How does a binder grip a surface where oily side chains lie scattered among charges? This site on the DUF4920 domain-containing protein from Taibaiella spans strands, loops and helices, and a nanobody must cover its nonpolar patches without stranding the acids and lysines beside them. All structures and binding effects here are predictions from computer-built interfaces, not measurements.

Target: MMKKIILCSLLSASFGVVPAMAQTATAVSQAKVYGTVAPPVKPYSTHRLATIMQGQQSATLQLVGMAKEVCQKEGCWMTVGMDKRDGYDVLVKVKDHAFVLPKDITGRQVVVSGVVTQKTLSVAEQKHYLEDAGASREAIAKITEPKQVYEMEAVGVAVN

Starting nanobody: QVQLVESGGGLVQPGGSLRLSCAASGFTLSFPTMGWFRQDPGKEREFVAALLVIYRLTAYADSVKGRFTISRDNAKNTLYLQMNNPKPEDTAVYYCARRGEFRMSPRPEKYDYWGQGTQVTVSS

Predicted structure:
Amino acid sequence: MMKKIILCSLLSASFGVVPAMAQTATAVSQAKVYGTVAPPVKPYSTHRLATIMQGQQSATLQLVGMAKEVCQKEGCWMTVGMDKRDGYDVLVKVKDHAFVLPKDITGRQVVVSGVVTQKTLSVAEQKHYLEDAGASREAIAKITEPKQVYEMEAVGVAVN
Amino acid sequence: QVQLVESGGGLVQPGGSLRLSCAASGFTLSFPTMGWFRQDPGKEREFVAALLVIYRLTAYADSVKGRFTISRDNAKNTLYLQMNNPKPEDTAVYYCARRGEFRMSPRPEKYDYWGQGTQVTVSS
Repeated sequence: MMKKIILCSLLSASFGVVPAMAQTATAVSQAKVYGTVAPPVKPYSTHRLATIMQGQQSATLQLVGMAKEVCQKEGCWMTVGMDKRDGYDVLVKVKDHAFVLPKDITGRQVVVSGVVTQKTLSVAEQKHYLEDAGASREAIAKITEPKQVYEMEAVGVAVN
Repeated sequence: QVQLVESGGGLVQPGGSLRLSCAASGFTLSFPTMGWFRQDPGKEREFVAALLVIYRLTAYADSVKGRFTISRDNAKNTLYLQMNNPKPEDTAVYYCARRGEFRMSPRPEKYDYWGQGTQVTVSS
């Protein structure tokens, strides 16, 4: 007889105490929305990250900028930056591959919800990139200081 | 459609300078790994320089370090190779190339988009 105590596992599936609010982000925007958009907050332009990230390793925020490049393979990353200013591009990766970015959004404004991390690219990491490129030991030895970069894991993206 | 178009090649005297340009269309230069390669007739393409844009890292072949500089102008969507103090052995067809990964490489087969090349001739 199959009484399934397994029906009790359905009761454990009623762990539906999972907050439903994570699933309704698409109702609040005219823009096409991918993933989950956090409650309304004031988004920051990418050029502001150095100031915002002072004294902290990570921050939950919304980032606004122009989509510069989008991964043409699987749509799992993009770069977001300023329209006409160099040096403020941020690598945005889709958290846990939870959604796919449209591949045709280069040049469009995006609002990205998620966690920005301030990453120190260590001397060793920089040396590995140069080693992969076949650089000489003398050139690699000139890498003596770490470099600050910002990366973001996105839980949601709104494309305007 | 992705296109890369090199220009600025020509004849240059040893010890002079020349700047090669690579105009990109169909994508921006804000992210991808970009590179310069060169080729003598009958040989494989040889690595010259690469730029890992998001981390602002550059790498150069030993044969050109200290003399060549890779750079970009994002507003013009153009990659450059500044060639200072060229030598006769720098004579080659120069190609710009793009790699869709976050890593520079000296191996030409890792790059998936190429220009048609521009000839540089260094005379004596």

Numbering runs sequentially along each chain rather than by an antibody scheme. Every substitution is made in the working design, the best nanobody so far.

## Trial 1: CDR1 and CDR2

If F31G/V53I/R56G went into the binder, would the complex be more or less stable?

Prediction: More stable, so all three are kept. Binder Phe31 lies against target Glu69, whereas Gly31 hydrogen-bonds to it through the backbone. Nearby, binder Ser30 gains bonds to target Glu69 and Thr79, and binder Thr28 trades its Glu69 bonds for a backbone pairing with target Lys68. Positions 53 and 56 hardly meet the target. Glycine may let CDR1 settle differently, though no substitution is isolated.

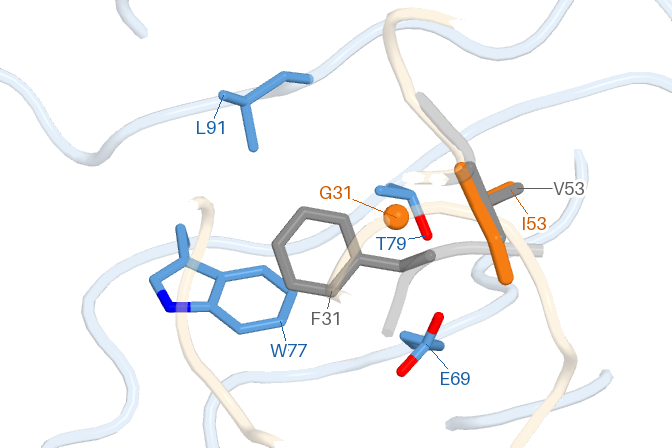
F31G and V53I near target Glu69, Trp77, Thr79 and Leu91, with old side chains gray, new ones orange and target residues blue. The close-ups each come from a single predicted structure, whose polar contacts are dashed; the text counts only contacts that most of the models share.

## Trial 2: Position 104

In what direction, if any, would M104F move binding?

Prediction: Downward. In CDR3, Met104 rests on a target helix at Tyr129, Leu130 and Ala133. Phenylalanine keeps these partners and adds Asp132, but a rigid ring may fit here less comfortably than flexible methionine.

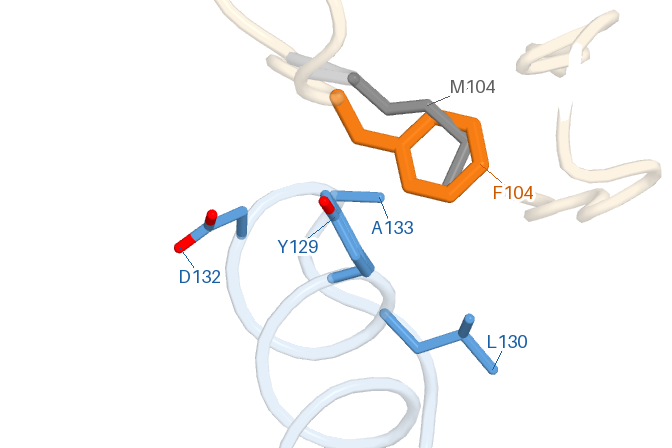
M104F beside target Tyr129, Leu130, Asp132 and Ala133.

## Trial 3: Position 54

What is the expected outcome of I54V?

Prediction: Probably diminished binding. In CDR2, Ile54 touches target Asp89 and Leu91, while the shorter valine reaches only Leu91. CDR1 also loses its backbone pairing with target Lys68. Isoleucine's extra carbon seems to fill useful space.

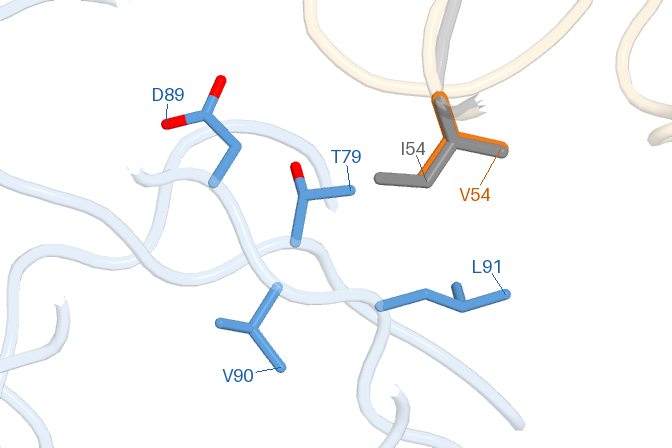
I54V with target Thr79, Asp89, Val90 and Leu91.

## Trial 4: Position 55

Tighter or looser binding after Y55R?

Prediction: Much looser. Binder Tyr55 sets its ring against target Leu121, Tyr129 and Val149 and hydrogen-bonds to Lys119 and Glu151. The variant cannot be placed reliably; presumably a flexible cation is a poor replacement for a polar-tipped ring.

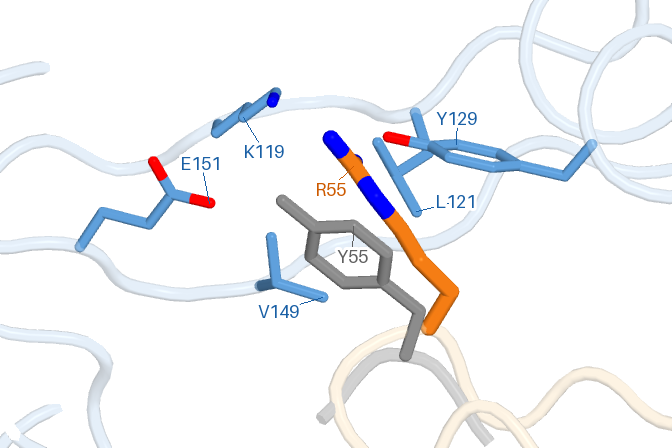
Y55R laid onto the earlier pose, among target Lys119, Leu121, Tyr129, Val149 and Glu151.

## Trial 5: Positions 27 and 28

Would F27I/T28R make the complex more or less stable?

Prediction: More stable, and both join the working design. Binder Ile27 preserves the contact with target Glu69. Arg28 keeps the backbone pairing with target Lys68, reaches Met66 and Thr106, and forms a salt bridge with Asp83. Framework Asn74 exchanges its bond to target Asp86 for bonds to Lys68 and the Asp83 and Lys84 backbone. Together these gains apparently outweigh placing a positive charge near Lys68.

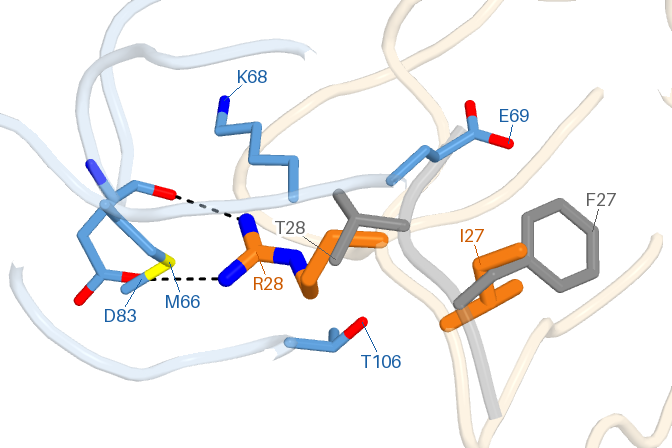
F27I/T28R with target Met66, Lys68, Glu69, Asp83 and Thr106.

## Trial 6: Position 110

Which way, if any, would K110E move binding?

Prediction: It stays about where it is, and Lys110 remains. Neither side chain at this CDR3 position steadily contacts the target, which likely explains why reversing the charge matters so little.

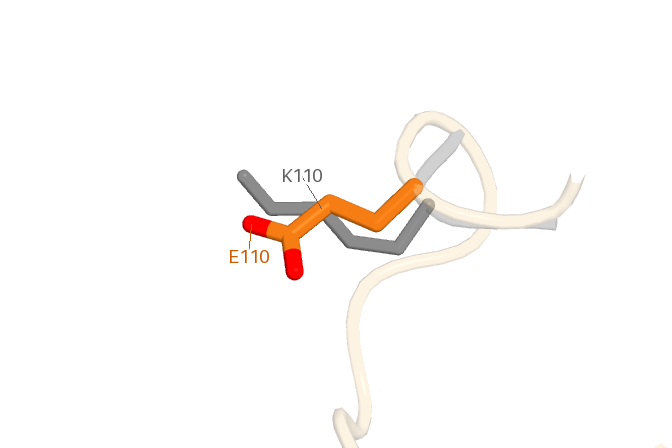
K110E, with no target residue close enough to draw.

## Trial 7: Positions 52, 54 and 105

What should we expect from L52R/I54V/S105Y?

Prediction: Probably greatly diminished binding, with no trustworthy model of the complex. Binder Leu52 normally leans on target Tyr129, where a charge may be unwelcome, while Ser105 only grazes the target. I54V is unfavorable alone, but the blame cannot be divided.

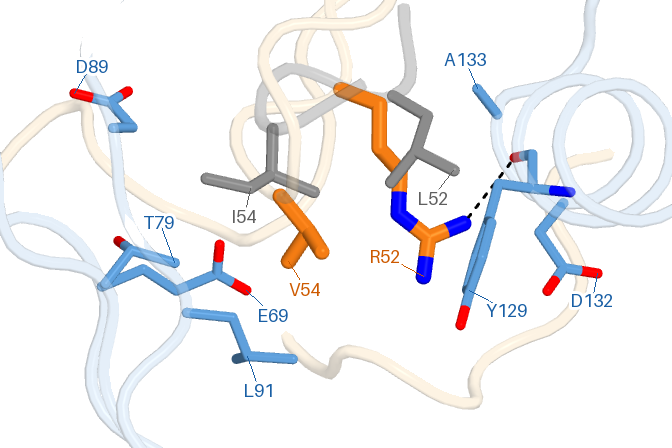
L52R and I54V near target Asp89, Leu91, Tyr129 and Asp132.

## Trial 8: Positions 54, 102 and 103

Tighter or looser after I54V/F102P/R103S?

Prediction: Far looser. In the working design, Phe102 covers target Trp77 and Leu91, and Arg103 touches target Tyr129 and pairs with Asp132. The variant's placement is uncertain, but removing both ring and charge plausibly compounds the cost of valine.

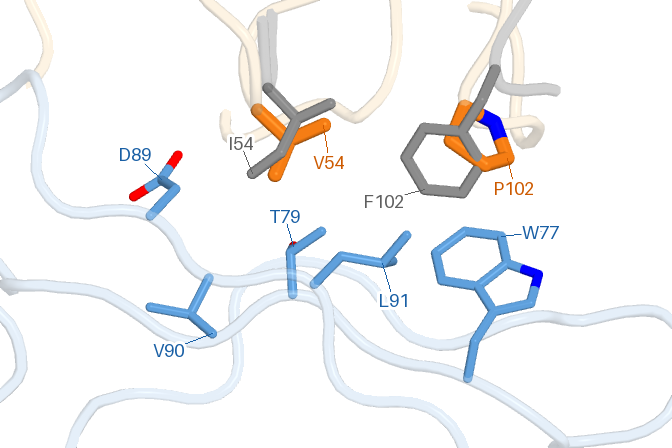
I54V and F102P near target Trp77, Asp89 and Leu91.

## Trial 9: Position 32

With P32N in the binder, would the complex be more or less stable?

Prediction: Much less stable. In CDR1, Pro32 sits against target Glu69 and Trp77. Asparagine retains both and adds hydrogen bonds to Glu69, although contacts with target Met66 and Lys84 disappear elsewhere. That hardly explains so large a drop; perhaps proline's rigidity holds the loop in shape.

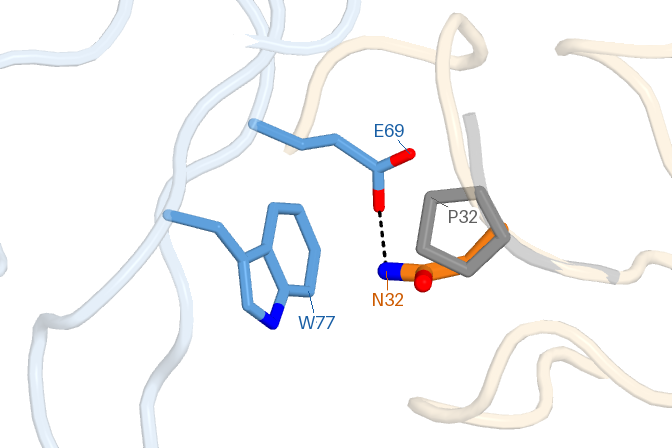
P32N beside target Glu69 and Trp77.

## Trial 10: Positions 28, 56 and 58

In what direction would R28Y/G56W/T58Y move binding?

Prediction: No clear direction, so none is kept. Binder Tyr28 covers much the same surface as arginine but gives up the salt bridge to target Asp83 and the backbone pairing with Lys68. Binder Trp56 gains contact with target Gly87 and a backbone bond to Lys147, while position 58 stays peripheral. Gains and losses may cancel.

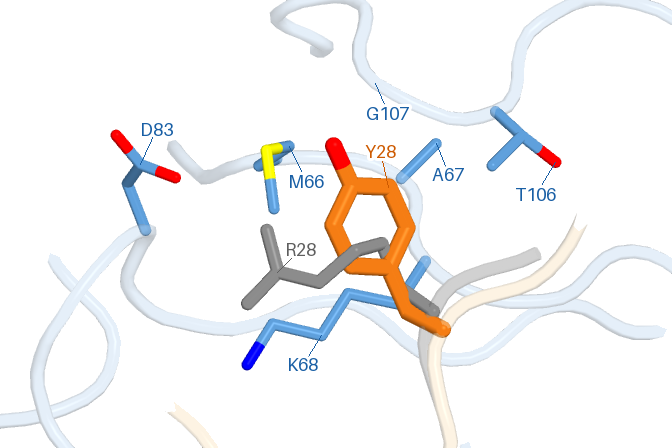
R28Y with target Met66, Lys68, Asp83, Thr106 and Gly107.

## Trial 11: Aspartate at 105

What is the expected outcome of S105D?

Prediction: Probably unchanged binding, and serine stays. Both side chains merely brush target Asp132 and Ala133, so the new acid may lie too far from Asp132 for much repulsion.

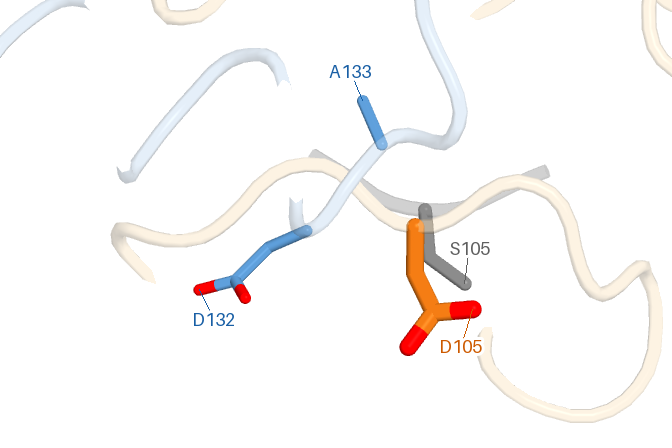
S105D near target Asp132 and Ala133.

## Trial 12: All three CDRs

Tighter or looser binding after R28Q/Y55W/F102W?

Prediction: Much looser. Binder Gln28 loses the salt bridge to target Asp83. Binder Trp55 keeps the nonpolar contacts but forfeits the hydrogen bonds to target Lys119 and Glu151, and Trp102 finds no new partners. Larger rings seemingly cannot repay the lost polar interactions, though individual costs are unknown.

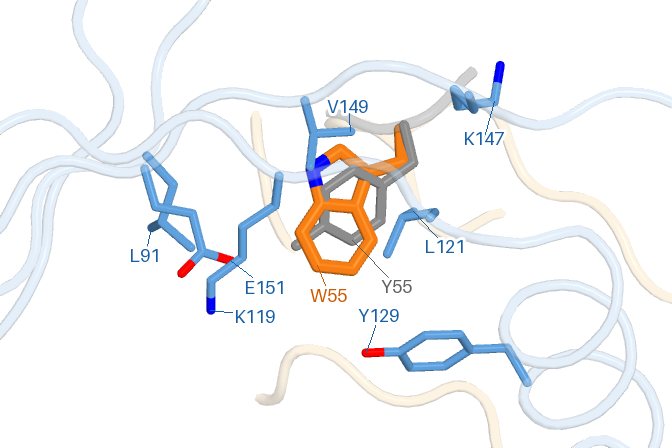
Y55W among target Lys119, Leu121, Tyr129, Val149 and Glu151.

## Trial 13: Positions 28, 30 and 55

Would R28K/S30E/Y55L leave the complex more or less stable?

Prediction: Far less stable, with no dependable binding geometry. Leucine lacks the hydroxyl of binder Tyr55, lysine may not reproduce Arg28's bonds, and glutamate puts an acid where binder Ser30 adjoins target Glu69 and Asp89. Any of these could contribute.

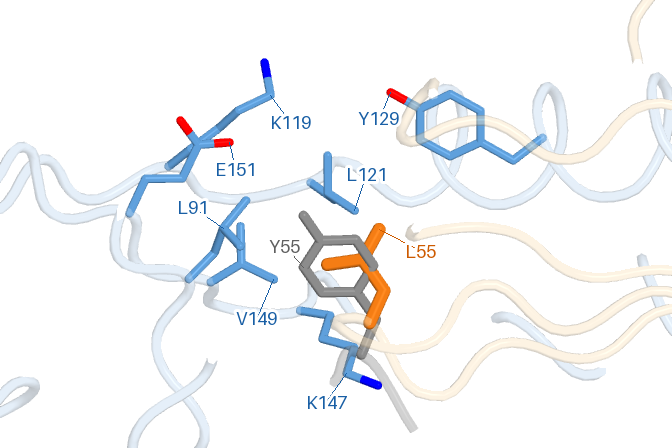
Y55L with target Lys119, Leu121, Tyr129, Val149 and Glu151.

## Trial 14: Asparagine at 105

Which way, if any, would S105N move binding?

Prediction: Essentially nowhere, and the working design stands. Like serine, asparagine only skims target Asp132 and Ala133, and is probably too short to engage them.

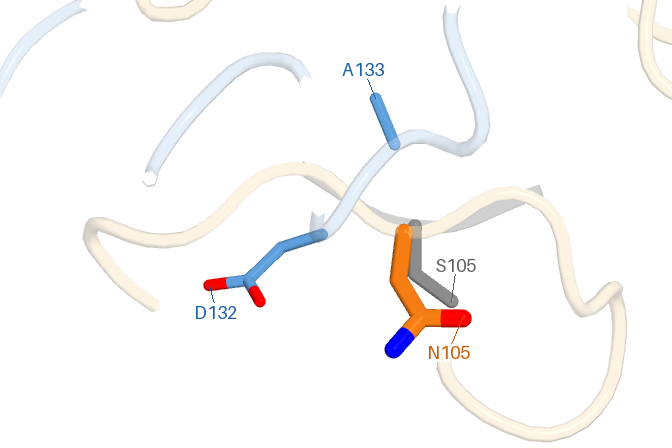
S105N near target Asp132 and Ala133.

## Trial 15: Lysine at 105

What should we expect from S105K?

Prediction: Probably improved binding, so it is carried forward. Binder Lys105 reaches target Asp132, which serine, aspartate and asparagine scarcely touch. Length and positive charge plausibly suit this acid. However, binder Arg103 loses its own salt bridge to Asp132 and its contact with target Tyr129, so the contacts explain the gain only partly.

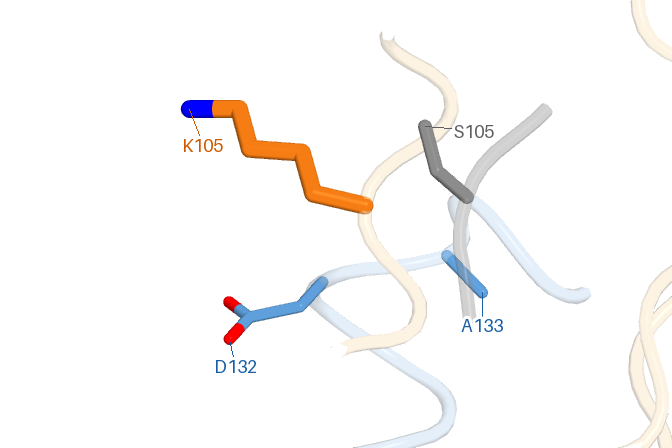
S105K near target Asp132 and Ala133.

## Trial 16: Position 30

Tighter or looser after S30R?

Prediction: Far looser. Binder Arg30 gains a salt bridge to target Asp89, but approaches positive Lys68 and loses serine's bonds to Glu69 and Thr79. Binder Arg28 also lets go of target Asp83. The bulky side chain appears to disturb CDR1's fit.

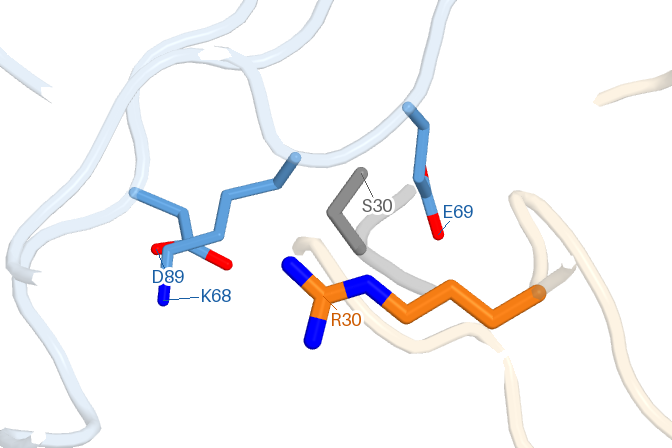
S30R with target Lys68, Glu69 and Asp89, the old binder laid onto the new pose.

## Trial 17: Positions 30 and 52

If S30L/L52I went in, would the complex be more or less stable?

Prediction: Much less stable. Binder Ile52 still meets target Tyr129, but Leu30 loses serine's hydrogen bonds and hardly reaches target Glu69. Binder Arg28 again releases target Asp83, and new CDR3 salt bridges to target Asp132 do not compensate. Position 30 is the likelier cause, although L52I is never tested alone.

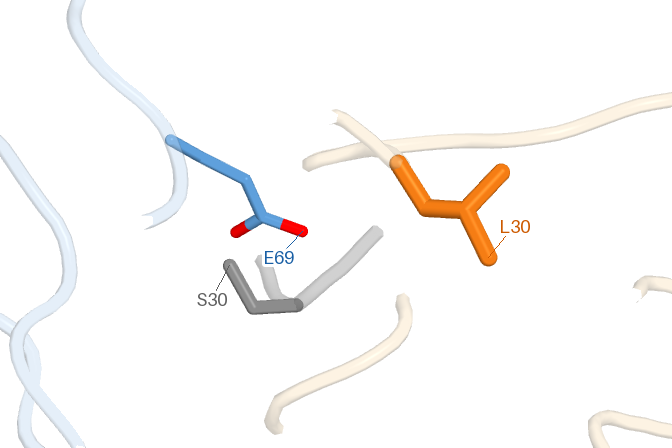
S30L beside target Glu69, the old binder laid onto the new pose.

## What this target wants

The best design carries F27I/T28R/F31G/V53I/R56G/S105K and is predicted to bind far better than the start, with a confidently modelled interface.

Final nanobody: QVQLVESGGGLVQPGGSLRLSCAASGIRLSGPTMGWFRQDPGKEREFVAALLIIYGLTAYADSVKGRFTISRDNAKNTLYLQMNNPKPEDTAVYYCARRGEFRMKPRPEKYDYWGQGTQVTVSS

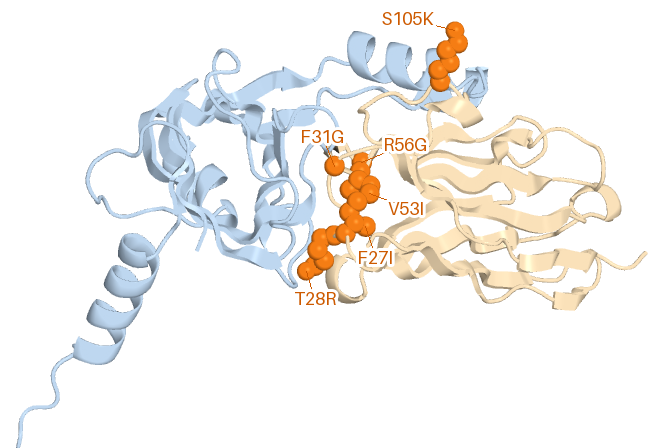
The final complex, with the target pale blue, the binder pale orange and side chains that differ from the start as orange spheres.

In CDR1, the predictions favor a close fit along target Lys68 and Glu69: a small polar residue at 30, proline at 32 and, on evidence from combined substitutions, glycine at 31 and an arginine at 28 that reaches target Asp83. In CDR2, they favor isoleucine over valine at 54 and tyrosine at 55 for both packing and hydrogen bonding, with leucines at 52 and 57 against target Tyr129. In CDR3, the favored design has Phe102 on target Trp77 and Leu91, flexible Met104 on the helix, and a long cation at 105 beside target Asp132.

The predictions argue against bulk at binder position 30, phenylalanine at 104, and replacing Pro32 or Tyr55. They also warn against gaining one hydrogen bond or salt bridge at the expense of the surrounding loop's fit.